# Mutating a helical minibinder against a DUF1330 protein

The starting design was an 85-residue helical minibinder, set against a DUF1330 domain-containing protein from Hyphomicrobiales.

Target sequence: MPAYVVIEVEVTEPAAYEEYRSQVPATIQKHGGKPLARGFTERLEGDTPFDRMSVIEFPDAETARTWFGSDEVRILNAMRQKSARSSAKLIVPS

Starting binder sequence: MSPLERVKEIVRLARENKGDLEKYYAELRELLREVQAAQGGGAYSAEARSVIHAINDAMIIIEDLIREQLARAKVAKALGISPNQ

Here is the predicted structure of the unmutated complex.
């Protein structure tokens, strides 16, 4: 059953964020992930600081957890947290 | 100056290599937050959506220029020259 990682950001340090952004696609590919959607968001309701969203599909939730928790991605996640307000969530299939 | 006019001015100045790209980006973020706040937590009016799209487009332009600066700096460092030469 596919699982999905949803990452929301508001970029605060664009130069630092570019260092993160340029490196993360290779890690997604290595773990069999597929980027489904990415872009600026339009608020339909609710007040959050995030203006961008990415949706990444993985073959299953375990693969998504392994990717996100891998040593190389943990370093990239720290770069994202320093350069953006951000959240990451996993949609777990029922 | 209207938000849309300011956004266009920022893009013009950034493309002419005038001013600080990071400061322009921060200004675009502030404008975005102001437009969003004026909508009271709900969906955007057609007018607000238009301004927000312009801000988002400008943010992409600034990000691309920053990417170019980072690439030039890496090459210049490897060669021992100024990135603006």
């Amino acid at each position: 059953m596919p699982a999905y990682v949803v990452i929301e950001v508001e970029v605060t340090e664009p130069a630092a964020y570019e260092e993160y952004r340029s490196q993360v696609p290779a890690t997604i590919q290595k773990h069999g992930g597929k980027p489904l959607a990415r872009g600026f968001t339009e608020r339909l309701e609710g007040d959050t600081p995030f203006d961008r969203m990415s949706v990444i599909e993985f073959p299953d939730a375990e693969t998504a957890r392994t990717w996100f928790g891998s040593d190389e991605v943990r370093i990239l996640n720290a770069m994202r947290q320093k350069s953006a307000r951000s959240s990451a969530k996993l949609i777990v299939p029922s | 100056m209207s938000p849309l006019e300011r956004v266009k001015e920022i893009v013009r100045l950034a493309r002419e290599n005038k001013g600080d790209l990071e400061k322009y980006y921060a200004e675009l973020r502030e404008l975005l937050r102001e437009v969003q706040a004026a909508q009271g937590g709900g969906a955007y009016s057609a007018e607000a959506r238009s301004v927000i799209h312009a801000i988002n487009d400008a943010m992409i332009i600034i990000e691309d220029l920053i990417r170019e600066q980072l690439a030039r700096a890496k090459v210049a460092k490897a060669l021992g020259i100024s990135p603006n030469q």

Every structure here was modeled, and every statement about binding is a prediction drawn from the modeled interface rather than a measurement.

Binder helix 2 lay along the target's stretch from E10 to P14, presenting E22, Y25, R29 and R33. The binder loop that followed made backbone hydrogen bonds to the target loop holding R43, L44 and G46. Binder helix 3 ran from target E42, across the exposed ring of target F40, to the target helix bearing P14, A15 and E18.

Each step mutated the best design so far, called the parent. Mutations always refer to the binder.

## Step 1: G42R/R49Y/N56A

Binder G42, in the loop, hydrogen-bonded through its backbone to target R43. On helix 3, R49 formed a salt bridge with target E42, and N56 packed against target F40.

Predicted affinity fell sharply, and the starting design remained the parent. Y49 and A56 still touched their partners, but the salt bridge was gone, R42 only grazed target R43, and binder A43 lost its backbone bond to target L44. Glycine allows backbone angles that other residues resist, so the loop may have been distorted, although the three mutations could not be judged separately.

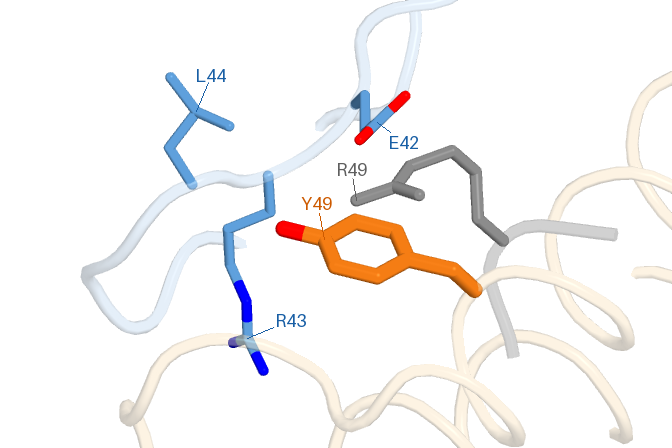
R49Y near target E42, R43 and L44, with the old side chain in gray, the new one in orange and target residues in blue. Here and below, any dashes link polar atoms that lie close in one sampled model; the discussion ignores those that don't recur across predictions.

## Step 2: R33Q

R33, on binder helix 2, formed a salt bridge with target E10 while sitting close to the like charge of target R85.

The variant scored level with the parent and was not kept. Q33 hardly reached target E10. Removing the charge plausibly gave up an attraction and a repulsion together, and binder R29 was still available to pair with the glutamate.

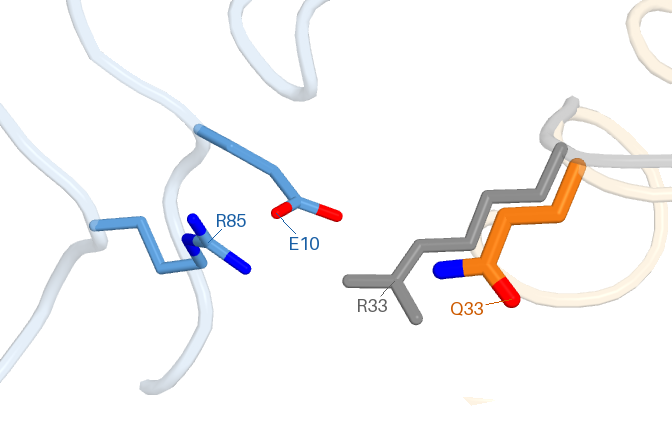
R33Q beside target E10 and R85.

## Step 3: R29Q/A43V/R67A

Binder R29, on helix 2, paired with target E10, hydrogen-bonded to the backbone of target V11 and rested on target T12. In the loop, A43 made a backbone bond and packing contact with target L44. R67, on helix 3, lay against target E18, near target R21.

This combination was computed to be strongly unfavorable and was dropped. Q29 kept only the bond to target V11, V43 packed without its backbone bond, and A67 scarcely touched target E18. Binder Q36, G41 and L70 also lost contacts. With damage spread so widely, no single mutation could be blamed.

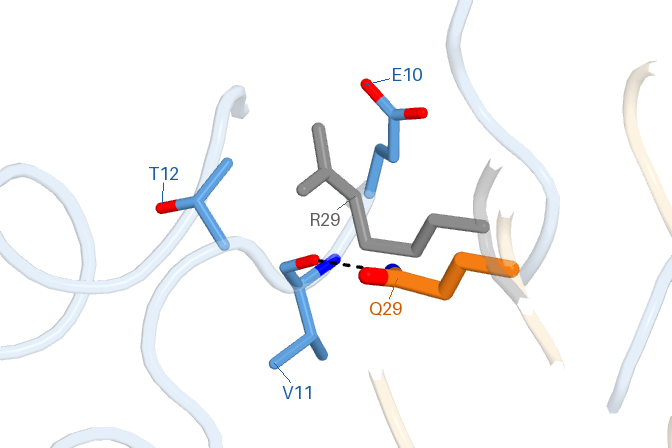
R29Q with target E10, V11 and T12.

## Step 4: Y25L/R29K/G42S

Y25, on binder helix 2, packed against target V11 and P14 and hydrogen-bonded to target R52. R29 engaged target E10 through T12, and G42 bonded to target R43.

The variant scored far below the parent, which stayed in place. It could not be positioned reliably on the target, so its contacts were unknown. Leucine lacks tyrosine's broad ring and hydroxyl, which might have mattered, but so might either of the other changes.

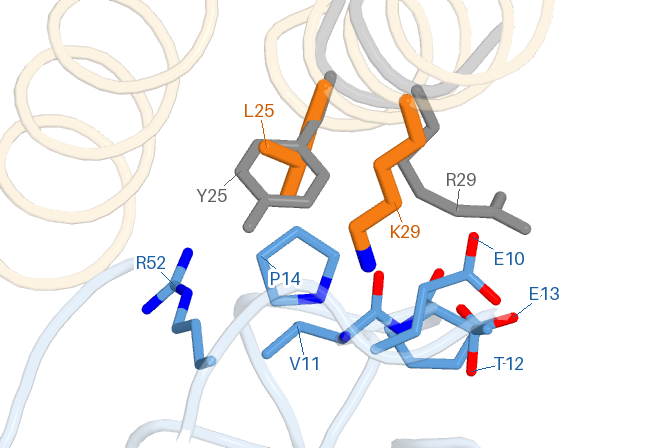
Y25L and R29K laid onto the parent's pose, near target E10 through P14 and R52.

## Step 5: M59K

M59, midway along binder helix 3, packed against target F40.

Predicted affinity rose, and this variant became the parent. K59 kept the packing and added a salt bridge to target D51, while binder Q36 lost its backbone bond to target R43. Lysine probably suited the site because its hydrocarbon stem could lie on the aromatic ring as methionine had, while its charged tip reached the aspartate.

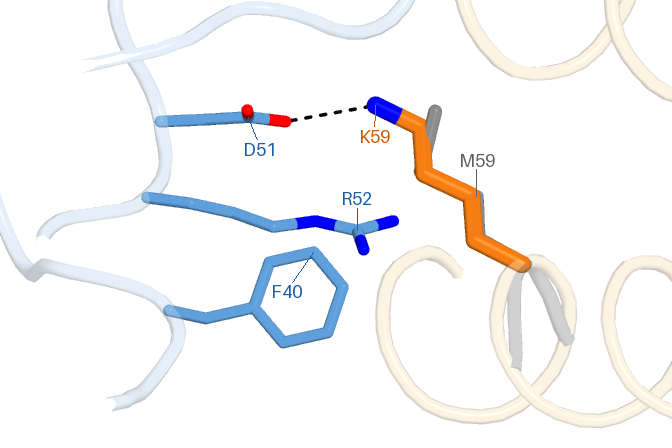
M59K among target F40, D51 and R52.

## Step 6: N56K

Binder N56 sat one helical turn from K59 and also packed on target F40.

The mutation was computed to be unfavorable and was discarded. K56 still touched the ring but found no acidic partner, and binder R49 stopped packing on target E42. An unpaired positive charge between binder R49 and K59 may have disturbed this face of the helix.

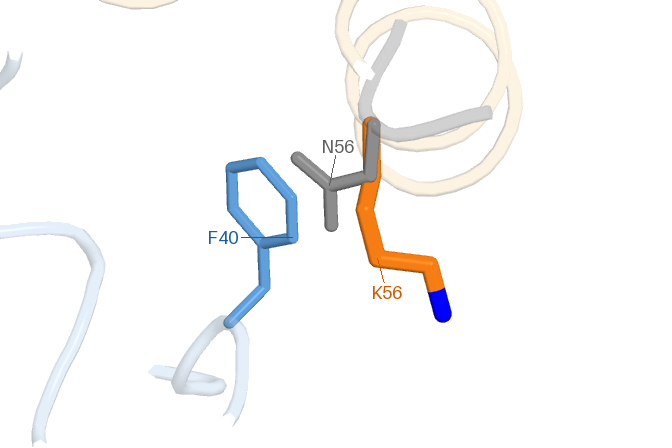
N56K next to target F40.

## Step 7: Y25E/R29L/L32E

All three positions lay on binder helix 2. Y25 contacted target V11, P14 and R52, R29 contacted target E10 through T12, and L32 packed against target D51.

Predicted affinity fell a long way, leaving the parent unchanged. The model gave no trustworthy placement of this binder. Adding two acids and removing an arginine probably suited a surface carrying target E10 and D51 poorly. This step also shared the loss of Y25 with step 4, though other mutations accompanied it both times.

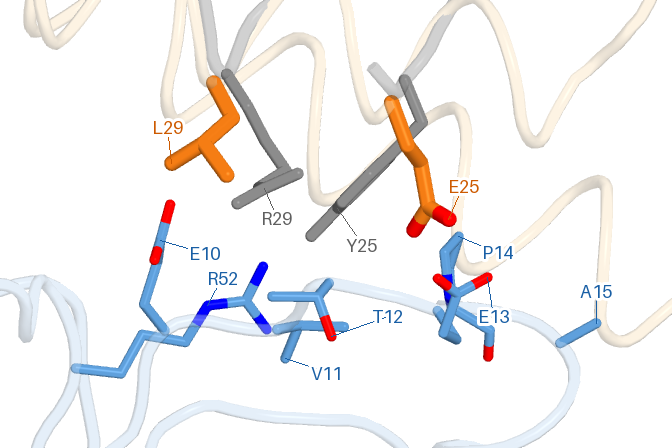
Y25E and R29L laid onto the parent's pose, near target E10 through A15 and R52.

## Step 8: R29S/Y44L/R67H

Binder R29 spanned target E10 through T12, and Y44, in the loop, packed on target E42 and R43. In this parent, R67 both packed against target E18 and formed a salt bridge with it.

The variant scored below the parent and was set aside. S29 made only glancing contact, L44 kept target R43 but not E42, and H67 traded the salt bridge for a hydrogen bond. Binder L70 also slipped off target E18. Each replacement was shorter than the original, so the cost may have come from several small losses of reach.

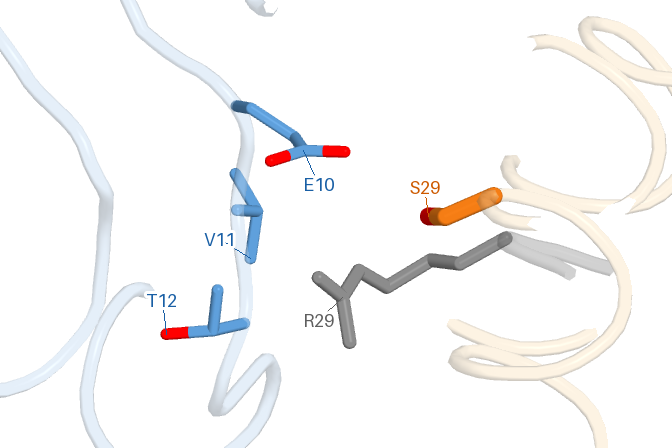
R29S facing target E10, V11 and T12.

## Step 9: E22D

E22, on binder helix 2, packed on target P14 and lay near the like charge of target E13.

Predicted affinity was essentially unchanged, and E22 stayed. The shorter D22 only brushed target P14 and no longer crowded target E13. Either the lost packing and the eased repulsion offset each other, or both were minor.

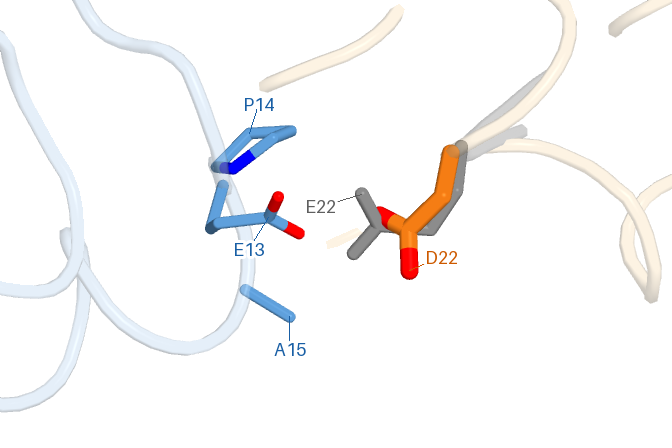
E22D near target E13, P14 and A15.

## Step 10: N56F

The target contact of binder N56, on helix 3, was its packing against F40.

The change was computed to be neutral and was not carried forward. F56 packed on target F40 and T41, and binder H53 gained a hydrogen bond to target E42, but binder Y25 lost its bond to target R52. The position evidently had room for a large uncharged group, so charge seemed a likelier problem than size for K56.

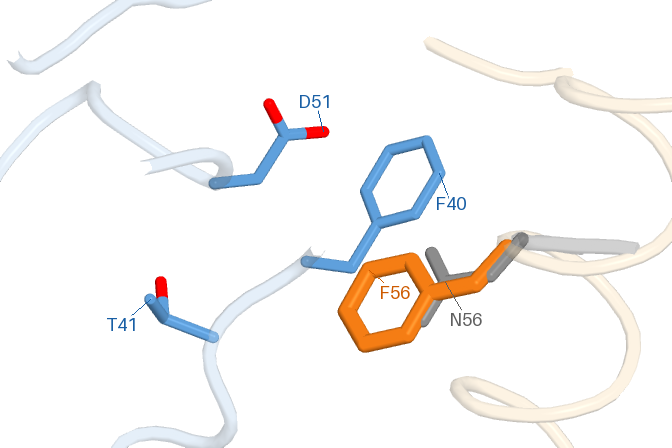
N56F with target F40, T41 and D51.

## Step 11: R29I/N56T/R67S

Binder R29 and R67 formed salt bridges with target E10 and E18, respectively, and N56 rested on target F40.

This combination scored well below the parent, by a large margin, and was rejected. T56 kept its packing, but I29 and S67 were left with only faint contacts, and binder G40 lost a backbone bond to target R43. As in steps 3 and 8, both arginines had been shortened together, which may have loosened two parts of the interface at once.

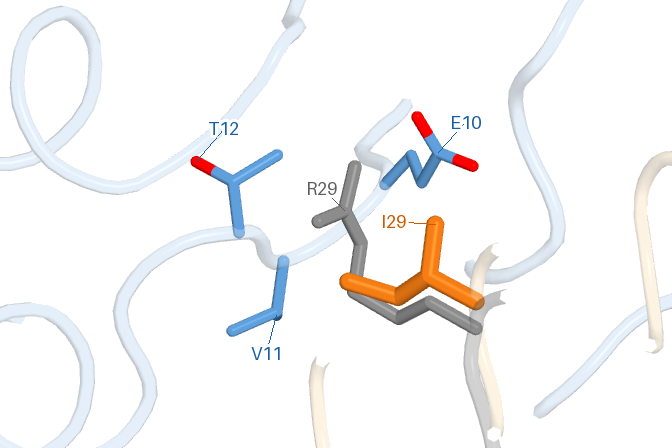
R29I opposite target E10, V11 and T12.

## Step 12: K59Q

Binder K59 lay on target F40 and formed a salt bridge with target D51.

Predicted affinity fell, so the lysine was retained. Q59 packed on the ring without the salt bridge, and binder L32 lost contact with target D51. Methionine and glutamine both reached target F40 yet both scored below lysine, pointing to the positive charge as the likely advantage.

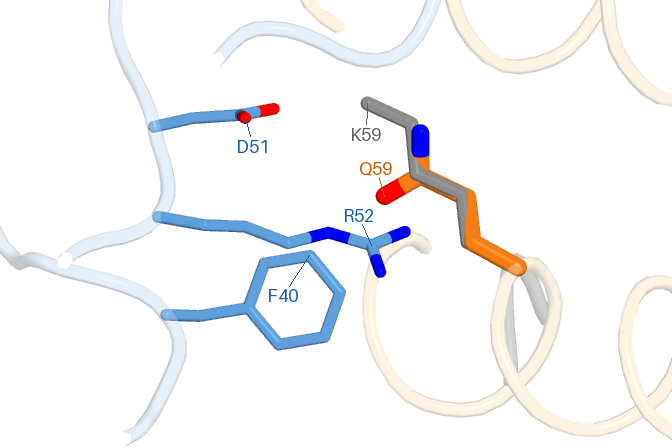
K59Q among target F40, D51 and R52.

## Step 13: R29N

Binder R29 paired with target E10, bonded to the backbone of target V11 and packed on target T12.

The variant scored about even with the parent, which kept its arginine. N29 packed on target E10 and preserved the bond to V11, while binder Q36 regained its bond to target R43. The salt bridge from position 29 therefore seemed dispensable, perhaps because binder R33 remained. This was a reason not to pin the earlier multiple-mutation losses on R29 alone.

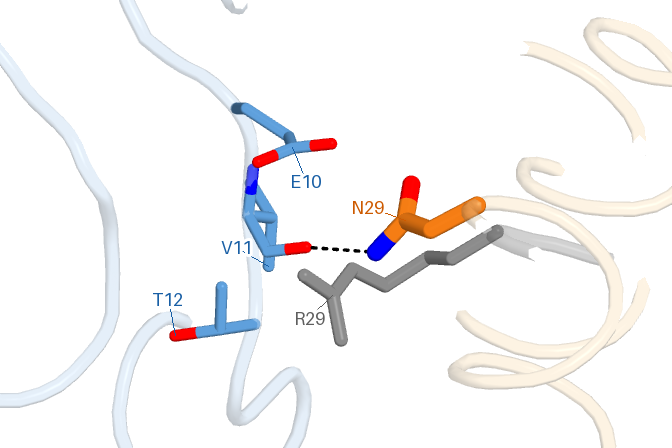
R29N alongside target E10, V11 and T12.

## Step 14: E22H

Binder E22 rested on target P14, with its charge close to that of target E13.

Histidine was computed to be unfavorable here and was not adopted. H22 packed on target A15 instead of P14. The contacts did not explain the result, since D22 had also given up most of the P14 packing without a penalty.

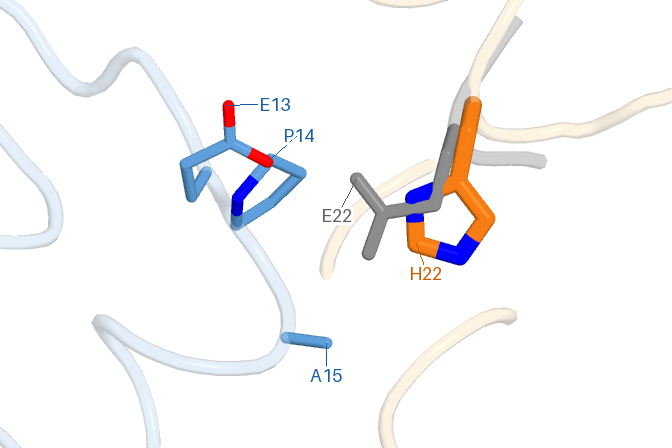
E22H near target E13, P14 and A15.

## Step 15: L70I

L70, farther along binder helix 3, packed against target E18.

Predicted affinity held steady, and the parent was retained. I70 made the same contact, suggesting that this edge of the interface was indifferent to where the aliphatic side chain branched.

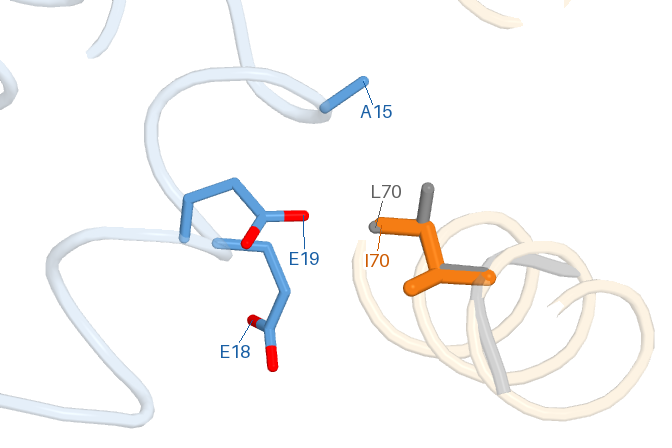
L70I with target A15, E18 and E19.

## Step 16: R15K/Q39E/I66V

R15, on binder helix 1, had no consistent contact with the target. Q39, in the loop, grazed target R43, and I66, on helix 3, packed on target P14 and A15.

The variant scored above the parent and replaced it. K15 stayed clear of the target, E39 still only grazed target R43, and V66 kept both packing partners. Binder R29 lost its bond to target V11, L32 left target D51, and Y44 left target E42. These contacts did not account for the gain. Valine may have fitted more comfortably, or E39 may have been weakly drawn to the arginine, but none of the mutations was tested alone.

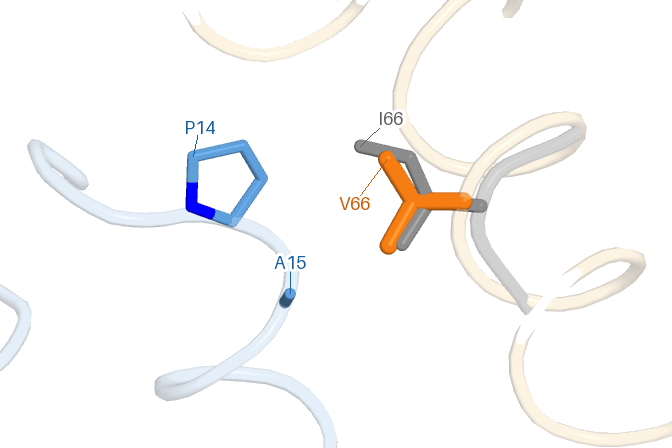
I66V against target P14 and A15.

## The final design

The best design carried R15K/Q39E/M59K/I66V. Its predicted affinity was far above that of the starting design, and its interface was modeled with confidence.

Final binder sequence: MSPLERVKEIVRLAKENKGDLEKYYAELRELLREVQAAEGGGAYSAEARSVIHAINDAKIIIEDLVREQLARAKVAKALGISPNQ

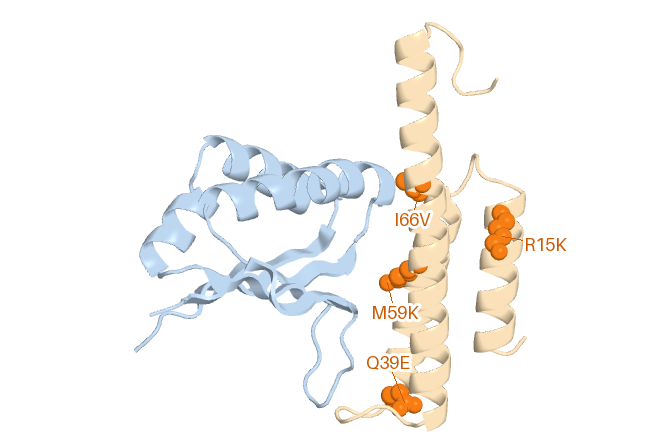
The whole final complex, with the target in pale blue, the binder in pale orange and side chains that differ from the start as orange spheres.

## What this target wants from a binder

The predictions most clearly favored lysine at binder position 59, lying across target F40 and pairing with target D51. Around it, binder I60 packed on the same ring and E63 paired with target R52, though neither was varied. Position 56 accepted asparagine or phenylalanine, but a second lysine there was disfavored.

On helix 2, the predictions favored keeping the aromatic Y25 against target V11 and P14, with an acid rather than histidine at position 22. Either R29 or R33 could give way to a suitable amide side chain while the other remained to face target E10. On helix 3, the better designs kept R49 for target E42, R67 for target E18, and aliphatic side chains at positions 66 and 70. They also kept the small loop residues G40 through A43 for backbone bonding to the target loop.

The support for Y25, R49, R67 and the loop came only from combined mutations, so it was less direct. Within that limit, the predictions argued against bulking up the loop, replacing Y25 while adding acids to helix 2, or shortening R29 and R67 together.